How does a binder grip a mostly helical surface on which greasy side chains lie among polar and charged ones? It must cover the hydrocarbon while offering a partner to any polar group it takes out of water. That is the problem this site on the SIRV coat protein poses for a nanobody.

Target sequence: MQTNVPKFTAVAEQVSAVLSQYGITGPNRAIYQGFGLKVARALNRLGGGPALVNMINGLKAYYISAFNANPTVLDAVTDIITGSPTGYVSGGSGHHHHHH

Starting nanobody: QVQLVETGGGLVQAGGSLRLSCAASGSTDRIGLSGWFRQAPGKEREFVATIFLRSPRAYYADSVKGRFTISRDNGKNMVYLQMHSLKPEDTAIYYCAARERGGAAGSALYDYWGQGTQVTVSS

Predicted complex (target, then binder):
């Protein structure tokens, strides 16, 4: 059921709850909000599977390098948006390789 | 394929406590997280709390942090919202919601919603 709440607002509210738990304040909140939007857009475009995992991992690496973002916070934002514990995706069509 | 039913709403005096329950039925194995939202008359629906069903992590809106606790019982397919120190501003219809793992970006909104349960906090 679609509510009257805009799609962007719903993502922003959930990311904000994560940021508050980690004590992120001031201008740094915008960095993580931007990351969350990119994760949401990647999820919408790719749906799941290894391609999405690779895209999100690339986004995390970029945000760590470019903004000195906290990896733990990036993981938490990813998880609340994807609905999955860090890095897990289901229902993808790709072949899952061995993780040894 | 998932049905959500909220119970436990009612009338309570300010400072009181209430526990909301959300029962999930149907094809629940793909649900990754559940949450609570609320909507007061004349206001937009707002996020209250969310919990992951396969980890202990939970997150709260600032307005309820420290007063509300979200929890789960996976064996019973139940999610709970324990509310303490209730204020008149908490008066709203409370909705349970659930999200499948790895859904499309449009489902950053929750995929399944209950019909809601009324919580009224009198001063």
């Amino acid at each position: 059921m679609q509510t009257n709440v805009p799609k962007f607002t719903a993502v922003a509210e959930q990311v904000s709850a994560v940021l508050s738990q980690y004590g992120i304040t001031g201008p740094n909140r915008a960095i993580y909000q931007g990351f969350g939007l990119k994760v949401a857009r990647a999820l919408n475009r790719l749906g799941g599977g290894p391609a999405l995992v690779n895209m999100i991992n690339g986004l995390k690496a970029y945000y760590i390098s470019a903004f000195n973002a906290n990896p733990t916070v990036l993981d938490a934002v990813t998880d609340i948006i994807t609905g999955s514990p860090t890095g897990y995706v289901s229902g993808g069509s790709g072949h899952h390789h061995h993780h040894h | 394929q998932v049905q959500l039913v909220e119970t436990g709403g009612g009338l309570v005096q300010a400072g009181g406590s209430l526990r909301l329950s959300c029962a999930a039925s149907g094809s629940t194995d793909r649900i990754g997280l559940s949450g609570w939202f609320r909507q007061a008359p004349g206001k937009e629906r707002e996020f209250v709390a969310t919990i992951f069903l396969r980890s202990p992590r939970a997150y709260y809106a600032d307005s309820v942090k420290g007063r509300f606790t979200i929890s789960r019982d996976n064996g019973k397919n139940m999610v709970y919202l324990q509310m303490h120190s209730l204020k008149p501003e908490d008066t709203a219809i409370y909705y349970c919601a659930a999200r499948e793992r790895g859904g499309a970006a449009g489902s950053a909104l929750y995929d399944y919603w209950g019909q809601g349960t009324q919580v009224t906090v009198s001063s």

All structures and outcomes here are computed, with no measured affinity behind them. Residues are numbered sequentially along each chain, not by an antibody scheme. Every swap is in the binder, and each trial is compared with the incumbent, the best design so far.

Q: What happens with Arg57→Met in CDR2 and Arg101→Asn in CDR3?

A: Predicted affinity falls sharply, and the variant cannot be placed reliably on the target. Arg57 forms a salt bridge with the target's Asp79, which neutral methionine cannot do, while Arg101 only grazes the target's Thr82, Gly83 and Ser84. The salt bridge is the likelier loss, though the swaps come together.

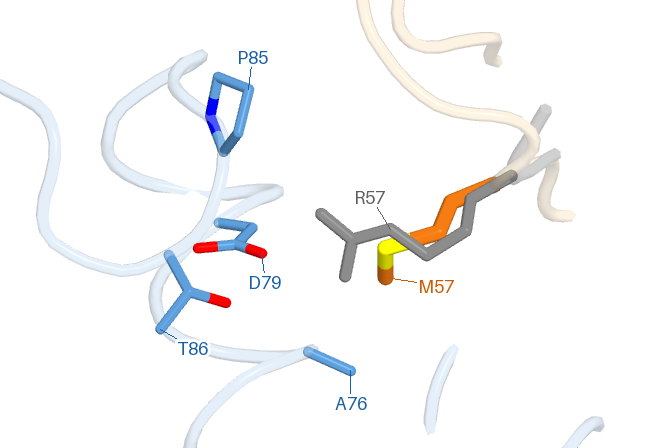
Arg57→Met, laid onto the earlier pose, near the target's Ala76, Asp79 and Pro85, with the old side chain gray, the new one orange and target residues blue. Here and below, any dashes link polar atoms that lie close in one sampled model; only those that persist from model to model count as bonds in the text.

Q: And Phe52→Leu, in CDR2?

A: The design ranks far lower, again without a trustworthy pose. Phe52 lies against the target's Asp79, Ile80 and Gly83, where a helix gives way to a loop. Leucine is also hydrophobic, but its smaller, branched shape probably covers this patch less well than a flat ring.

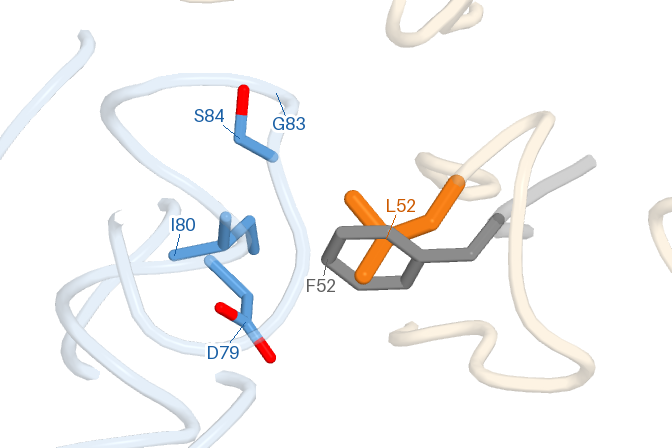
Phe52→Leu beside the target's Asp79, Ile80, Gly83 and Ser84.

Q: How do Arg99→Lys and Gly106→Leu fare in CDR3?

A: Predicted affinity rises, and the pair joins the incumbent. Arg99 hydrogen-bonds to the backbone of the target's Ile81, whereas lysine rests against its Thr82. Gly106 hardly reaches the target's Asn44, but leucine fits against its Phe8, Ala40 and Asn44. The added nonpolar contact may help, though neither swap can be credited alone.

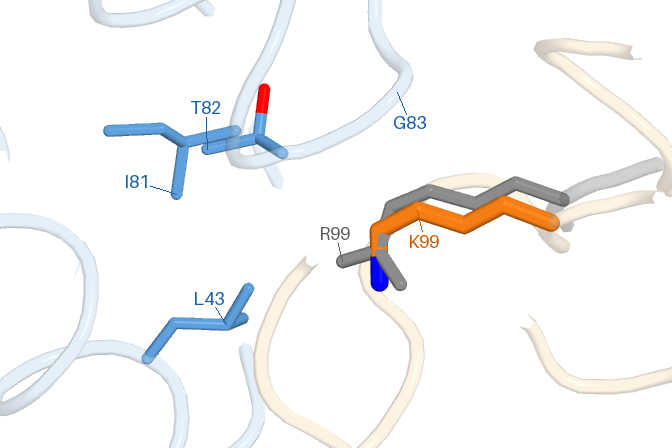
Arg99→Lys with the target's Leu43, Ile81, Thr82 and Gly83.

Q: What about Thr50→Ile with Tyr59→Leu, both in CDR2?

A: The predicted effect is strongly negative, and no dependable pose emerges. Both original residues touch the target's Ile80, and Tyr59 also spans its Ala17, Val18 and Gln21. Leucine may be too small to bridge these two helices, or isoleucine may crowd Ile80.

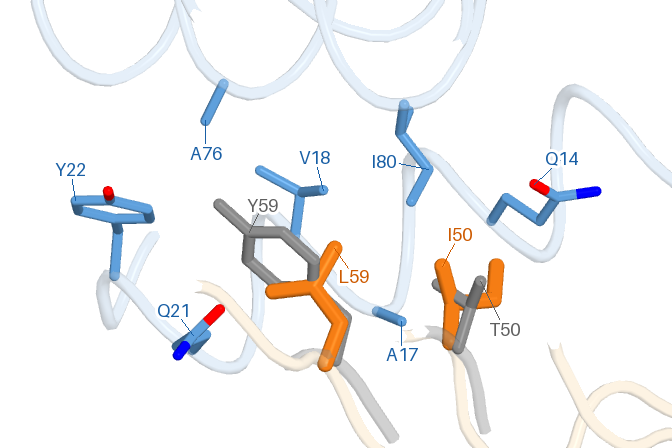
Tyr59→Leu and Thr50→Ile among the target's Ala17, Val18, Gln21 and Ile80.

Q: What does Ala58→Thr do in CDR2?

A: Predicted affinity is essentially unchanged, so the incumbent stays. Either residue merely brushes the target's Gln21, which suggests that the added hydroxyl and methyl have little to engage.

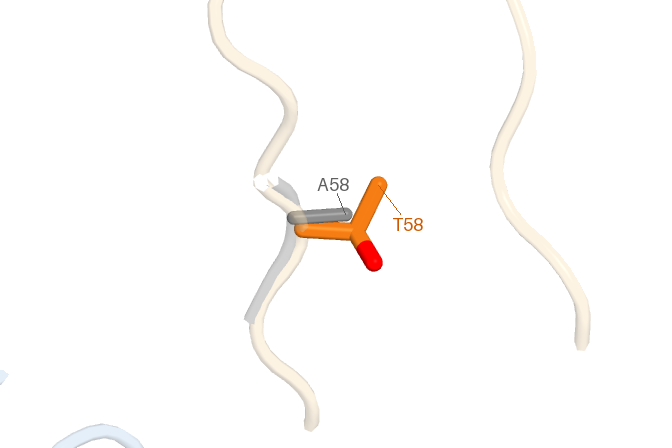
Ala58→Thr, with no target residue near enough to draw.

Q: What comes of Arg101→Pro and Ser107→Leu in CDR3?

A: The design ranks about level with the incumbent and is not kept. Proline settles against the target's Gly83 and Ser84, closer contact than arginine makes with that loop. Leucine trades serine's faint contact with the target's Val11 and Ile81 for equally faint contact with its Pro6 and Asn44. The swaps could each be neutral, or could cancel.

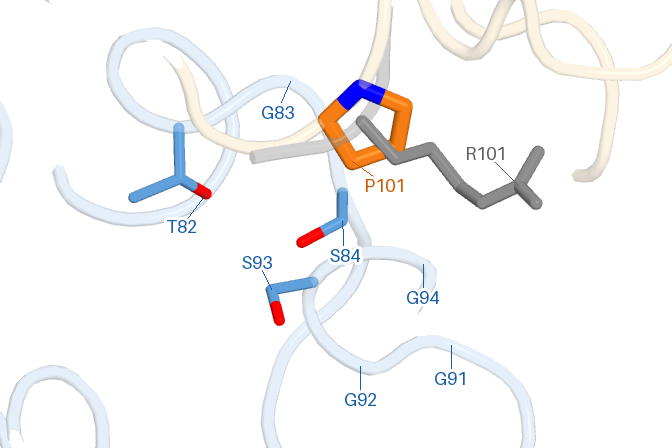
Arg101→Pro beside the target's Thr82, Gly83 and Ser84.

Q: How does Arg30→Gln in CDR1 fare alongside Phe52→Leu?

A: This variant is predicted to bind much more weakly. Position 30 has no lasting contact with the target in either form. Leu52 still meets the target's Asp79 but loses the ring's contact with its Pro85. Since Phe52→Leu is already costly alone, it is the probable cause.

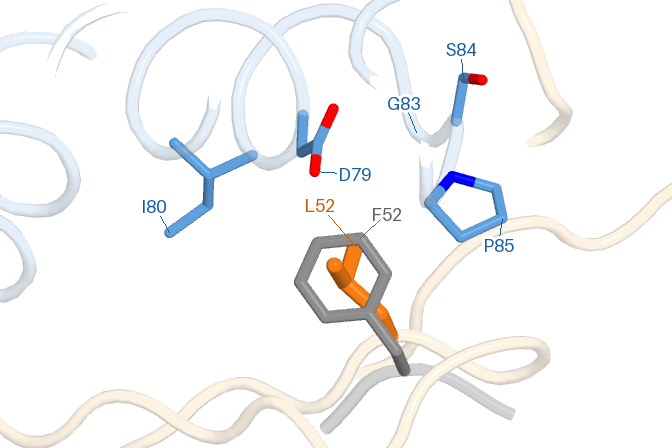
Phe52→Leu near the target's Asp79, Ile80 and Pro85.

Q: What follows from Gly103→Arg in CDR3?

A: Predicted affinity falls. Glycine lightly touches the target's Leu43 and Gly47, while arginine only skims Leu43 and finds no charged partner. The loop may need glycine's small size or backbone freedom here.

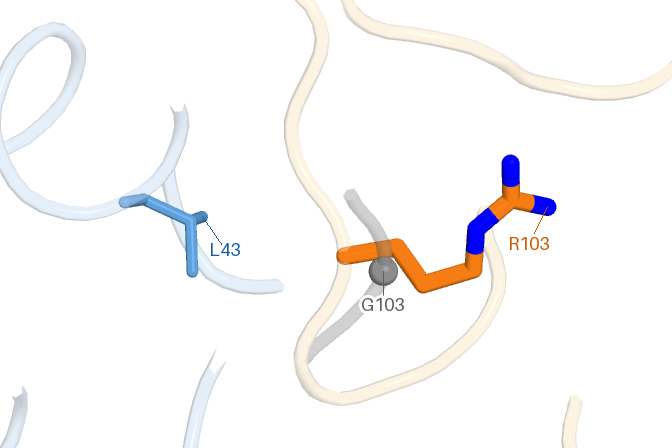
Gly103→Arg next to the target's Leu43.

Q: And Pro56→Asp in CDR2 with Ala108→Thr in CDR3?

A: The pair ranks lower. Position 56 stays clear of the target, and threonine loses alanine's slight contact with the target's Lys7, Ala10, Val11 and Gln14. The binder's Phe52 also leaves the target's Pro85 for its Ile80. Altered loop shape is a possible cause, but the contacts do not settle it.

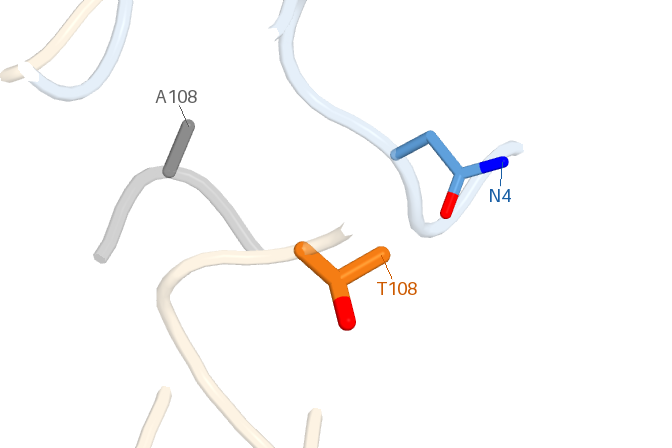
Ala108→Thr near the target's Asn4, with the old binder laid onto the new pose.

Q: What is the effect of Arg57→Asn?

A: Predicted affinity drops steeply, and the model finds no convincing pose. Asparagine can form hydrogen bonds, but it is short and uncharged. This single swap suggests that the target's Asp79 calls for arginine's reach and positive charge.

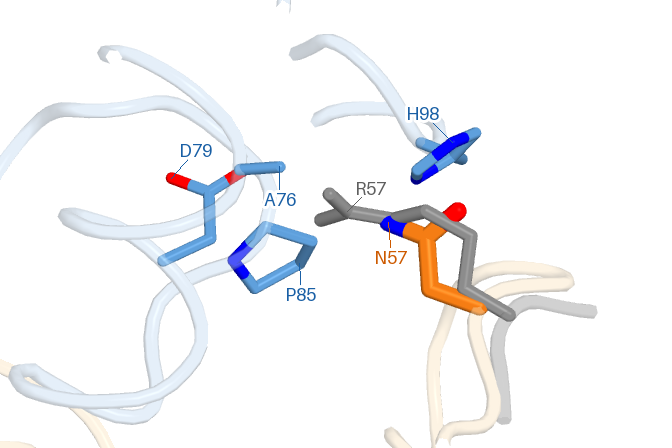
Arg57→Asn, laid onto the earlier pose, near the target's Ala76, Asp79 and Pro85.

Q: What does Tyr112→Val do in CDR3?

A: The predicted effect is large and negative. Neither residue holds a contact with the target, so the interface does not explain it. The tyrosine may support CDR3 from within the nanobody.

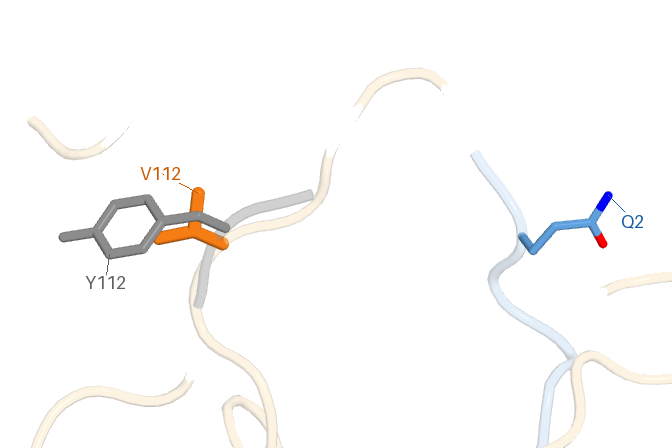
Tyr112→Val with the target's Gln2.

Q: How does Arg101→Pro fare alone?

A: It ranks higher and becomes the incumbent. Arginine's glancing contact with the target's Thr82 and Gly83 gives way to proline lying against its Gly83 and Ser84, and the binder's Lys99 now reaches Gly83 too. The compact ring probably suits this loop and may stiffen CDR3. In hindsight, Ser107→Leu seems to have offset the gain earlier.

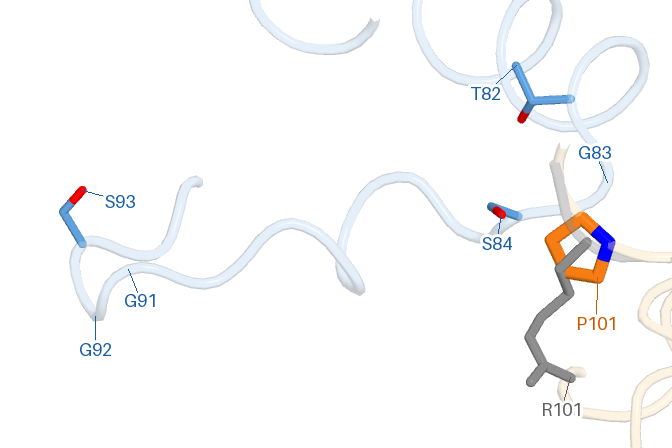
Arg101→Pro alongside the target's Thr82, Gly83 and Ser84.

Q: What happens with Leu106→Asp and Tyr110→Arg in CDR3?

A: The design is predicted to bind far more weakly. Leu106 touches the target's Asn44, and Tyr110 both lies against and hydrogen-bonds to its Gln14. Neither charged replacement keeps a contact, and the pose shifts. Both may be better off in water than at this interface, but their effects cannot be separated.

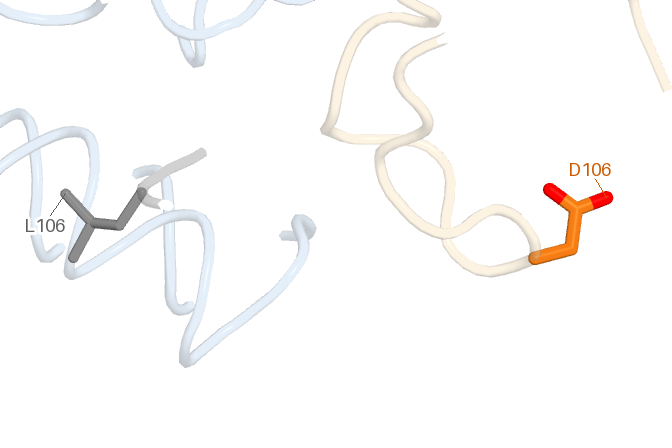
Leu106→Asp, with the old binder laid onto the new pose and no target residue near enough to draw.

Q: And Arg57→Met by itself?

A: Predicted affinity falls a long way. The salt bridge to the target's Asp79 disappears and the nanobody docks differently, leaving methionine grazing His95 in the target's histidine tag. A long side chain without the charge is apparently not enough.

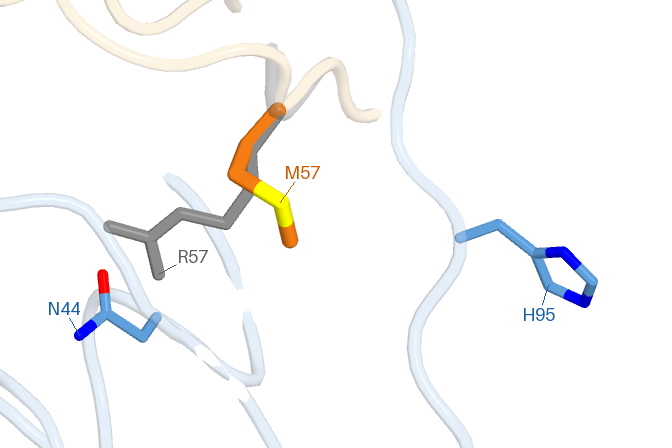
Arg57→Met near the target's Asn44 and His95, with the old binder laid onto the new pose.

Q: What do Ala104→Ser and Leu106→Ser do in CDR3?

A: The predicted effect is positive, and both swaps enter the incumbent. Ala104 has no stable contact, whereas Ser104 hydrogen-bonds to the target's Asn44. Ser106 gives up leucine's closer contact with that residue, but the backbone of the binder's Ala105 now bonds to it, and the binder's Ser107 pairs backbone to backbone with the target's Lys7. Together, the small polar residues appear to let the loop seat itself through hydrogen bonds.

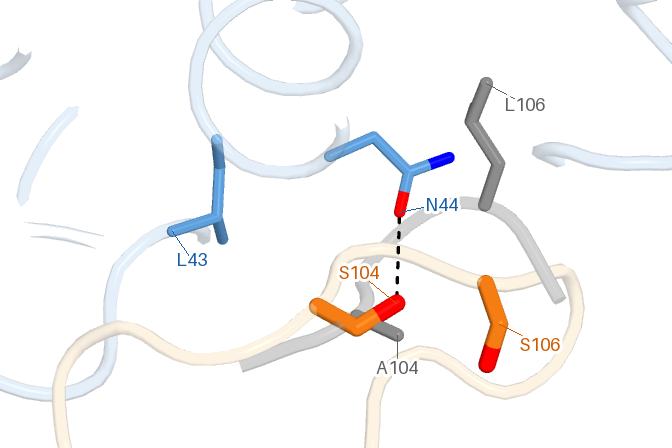
Leu106→Ser and Ala104→Ser by the target's Leu43 and Asn44, with the old binder laid onto the new pose.

Q: What about Gly103→Asp?

A: The variant ranks lower. In the incumbent, Gly103 shares a backbone hydrogen bond with the target's Gly47, and aspartate loses it without gaining another contact. Since arginine also lowers the ranking here, having a side chain at all may matter more than its charge.

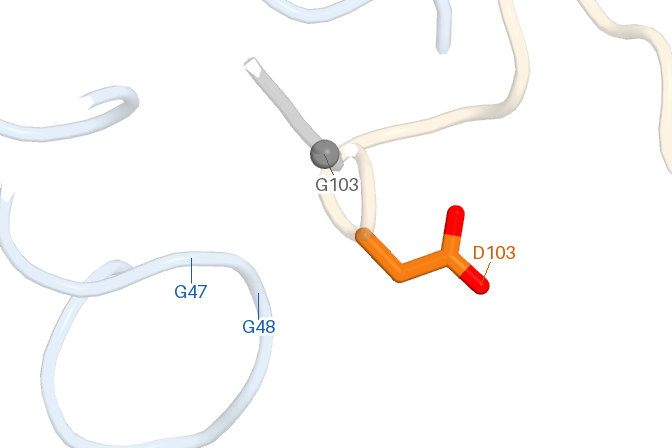
Gly103→Asp beside the target's Gly47 and Gly48.

Q: How do Phe52→Tyr and Pro101→Ile fare?

A: Predicted affinity falls heavily. Tyrosine keeps the ring's contacts with the target's Asp79 and Pro85 and adds hydrogen bonding to the backbone of its Asp79 and Ile80. Isoleucine meets the target's Ser84 in place of Gly83, and the binder's Gly103 loses its bond to the target's Gly47. Removing proline may unsettle CDR3, or burying the hydroxyl may cost more than its bonds repay.

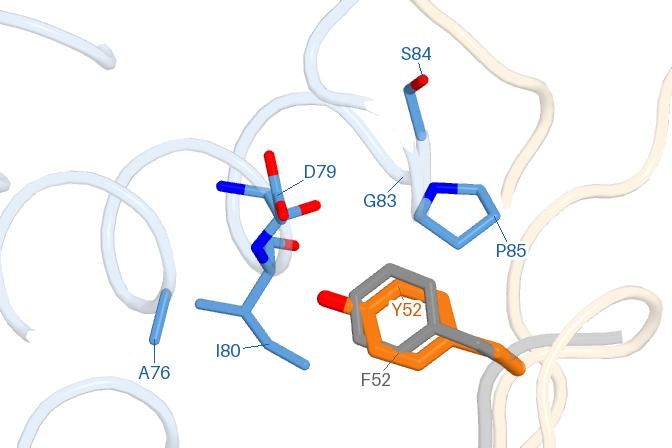
Phe52→Tyr with the target's Asp79, Ile80 and Pro85.

Q: What is the result of Tyr110→Trp?

A: The design ranks much lower. Tryptophan retains both the contact and the hydrogen bond with the target's Gln14. However, the binder's Ser107 comes away from the target's Lys7, and the binder's Leu33 from the target's Ile80. The larger ring may displace the surrounding loops.

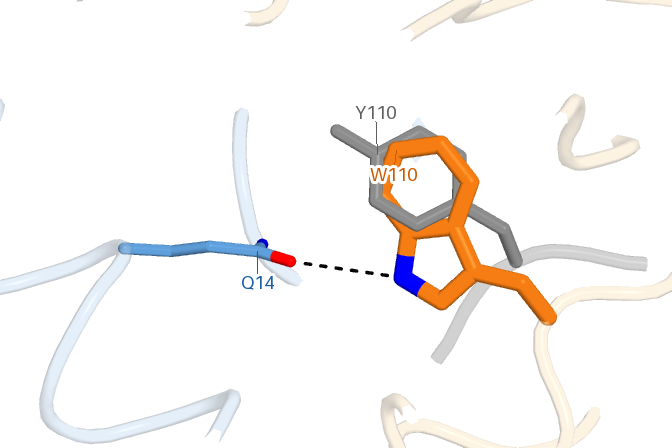
Tyr110→Trp against the target's Gln14.

Q: And Gly102→Leu with Tyr110→His, both in CDR3?

A: The variant is predicted to bind much more weakly. Leucine reaches the target's Leu52, Val53 and Thr82, but glycine's backbone hydrogen bond to Thr82 is gone. Histidine loses tyrosine's hold on the target's Gln14, and the pose shifts. Either swap could be responsible, and the new hydrophobic contact does not make up the loss.

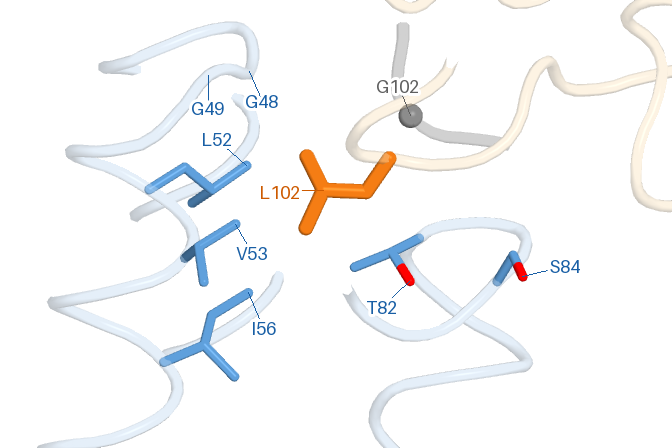
Gly102→Leu among the target's Leu52, Val53 and Thr82.

The best design overall carries Arg99→Lys, Arg101→Pro, Ala104→Ser and Gly106→Ser, the last by way of leucine. It ranks far above the start, although its modelled interface is only moderately confident.

Final nanobody: QVQLVETGGGLVQAGGSLRLSCAASGSTDRIGLSGWFRQAPGKEREFVATIFLRSPRAYYADSVKGRFTISRDNGKNMVYLQMHSLKPEDTAIYYCAAKEPGGSASSALYDYWGQGTQVTVSS

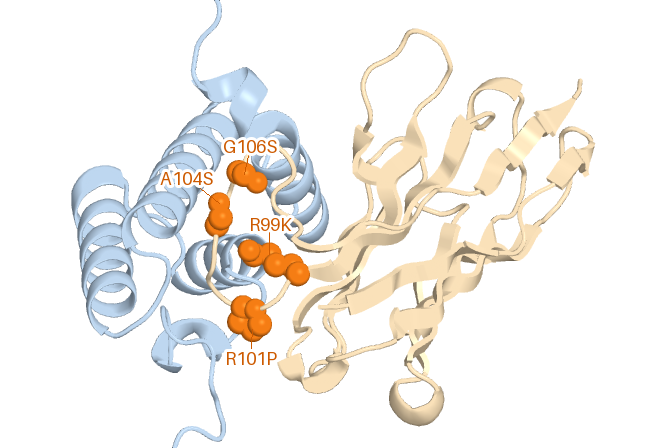
The whole final complex, with the target pale blue, the binder pale orange and side chains that differ from the start as orange spheres.

What, then, does this target want from a binder? The predictions favor a long, positive side chain at binder position 57 to pair with the target's Asp79, and phenylalanine at 52 to cover its Asp79 and Pro85. They favor tyrosine at 110, facing the target's Gln14, over the bulkier tryptophan. The binder's Thr50 and Tyr59, both on the target's Ile80, are also worth keeping, though they are only tested together.

In CDR3, the predictions favor compact residues that let the backbone approach: proline at 101, glycine at 103 and probably 102, and serines at 104 and 106 near the target's Asn44, with lysine retained at 99. They argue against neutralizing position 57, shrinking the ring at 52, putting a charged side chain at 103, or assuming that a residue without target contacts, such as the binder's Tyr112, is free to change.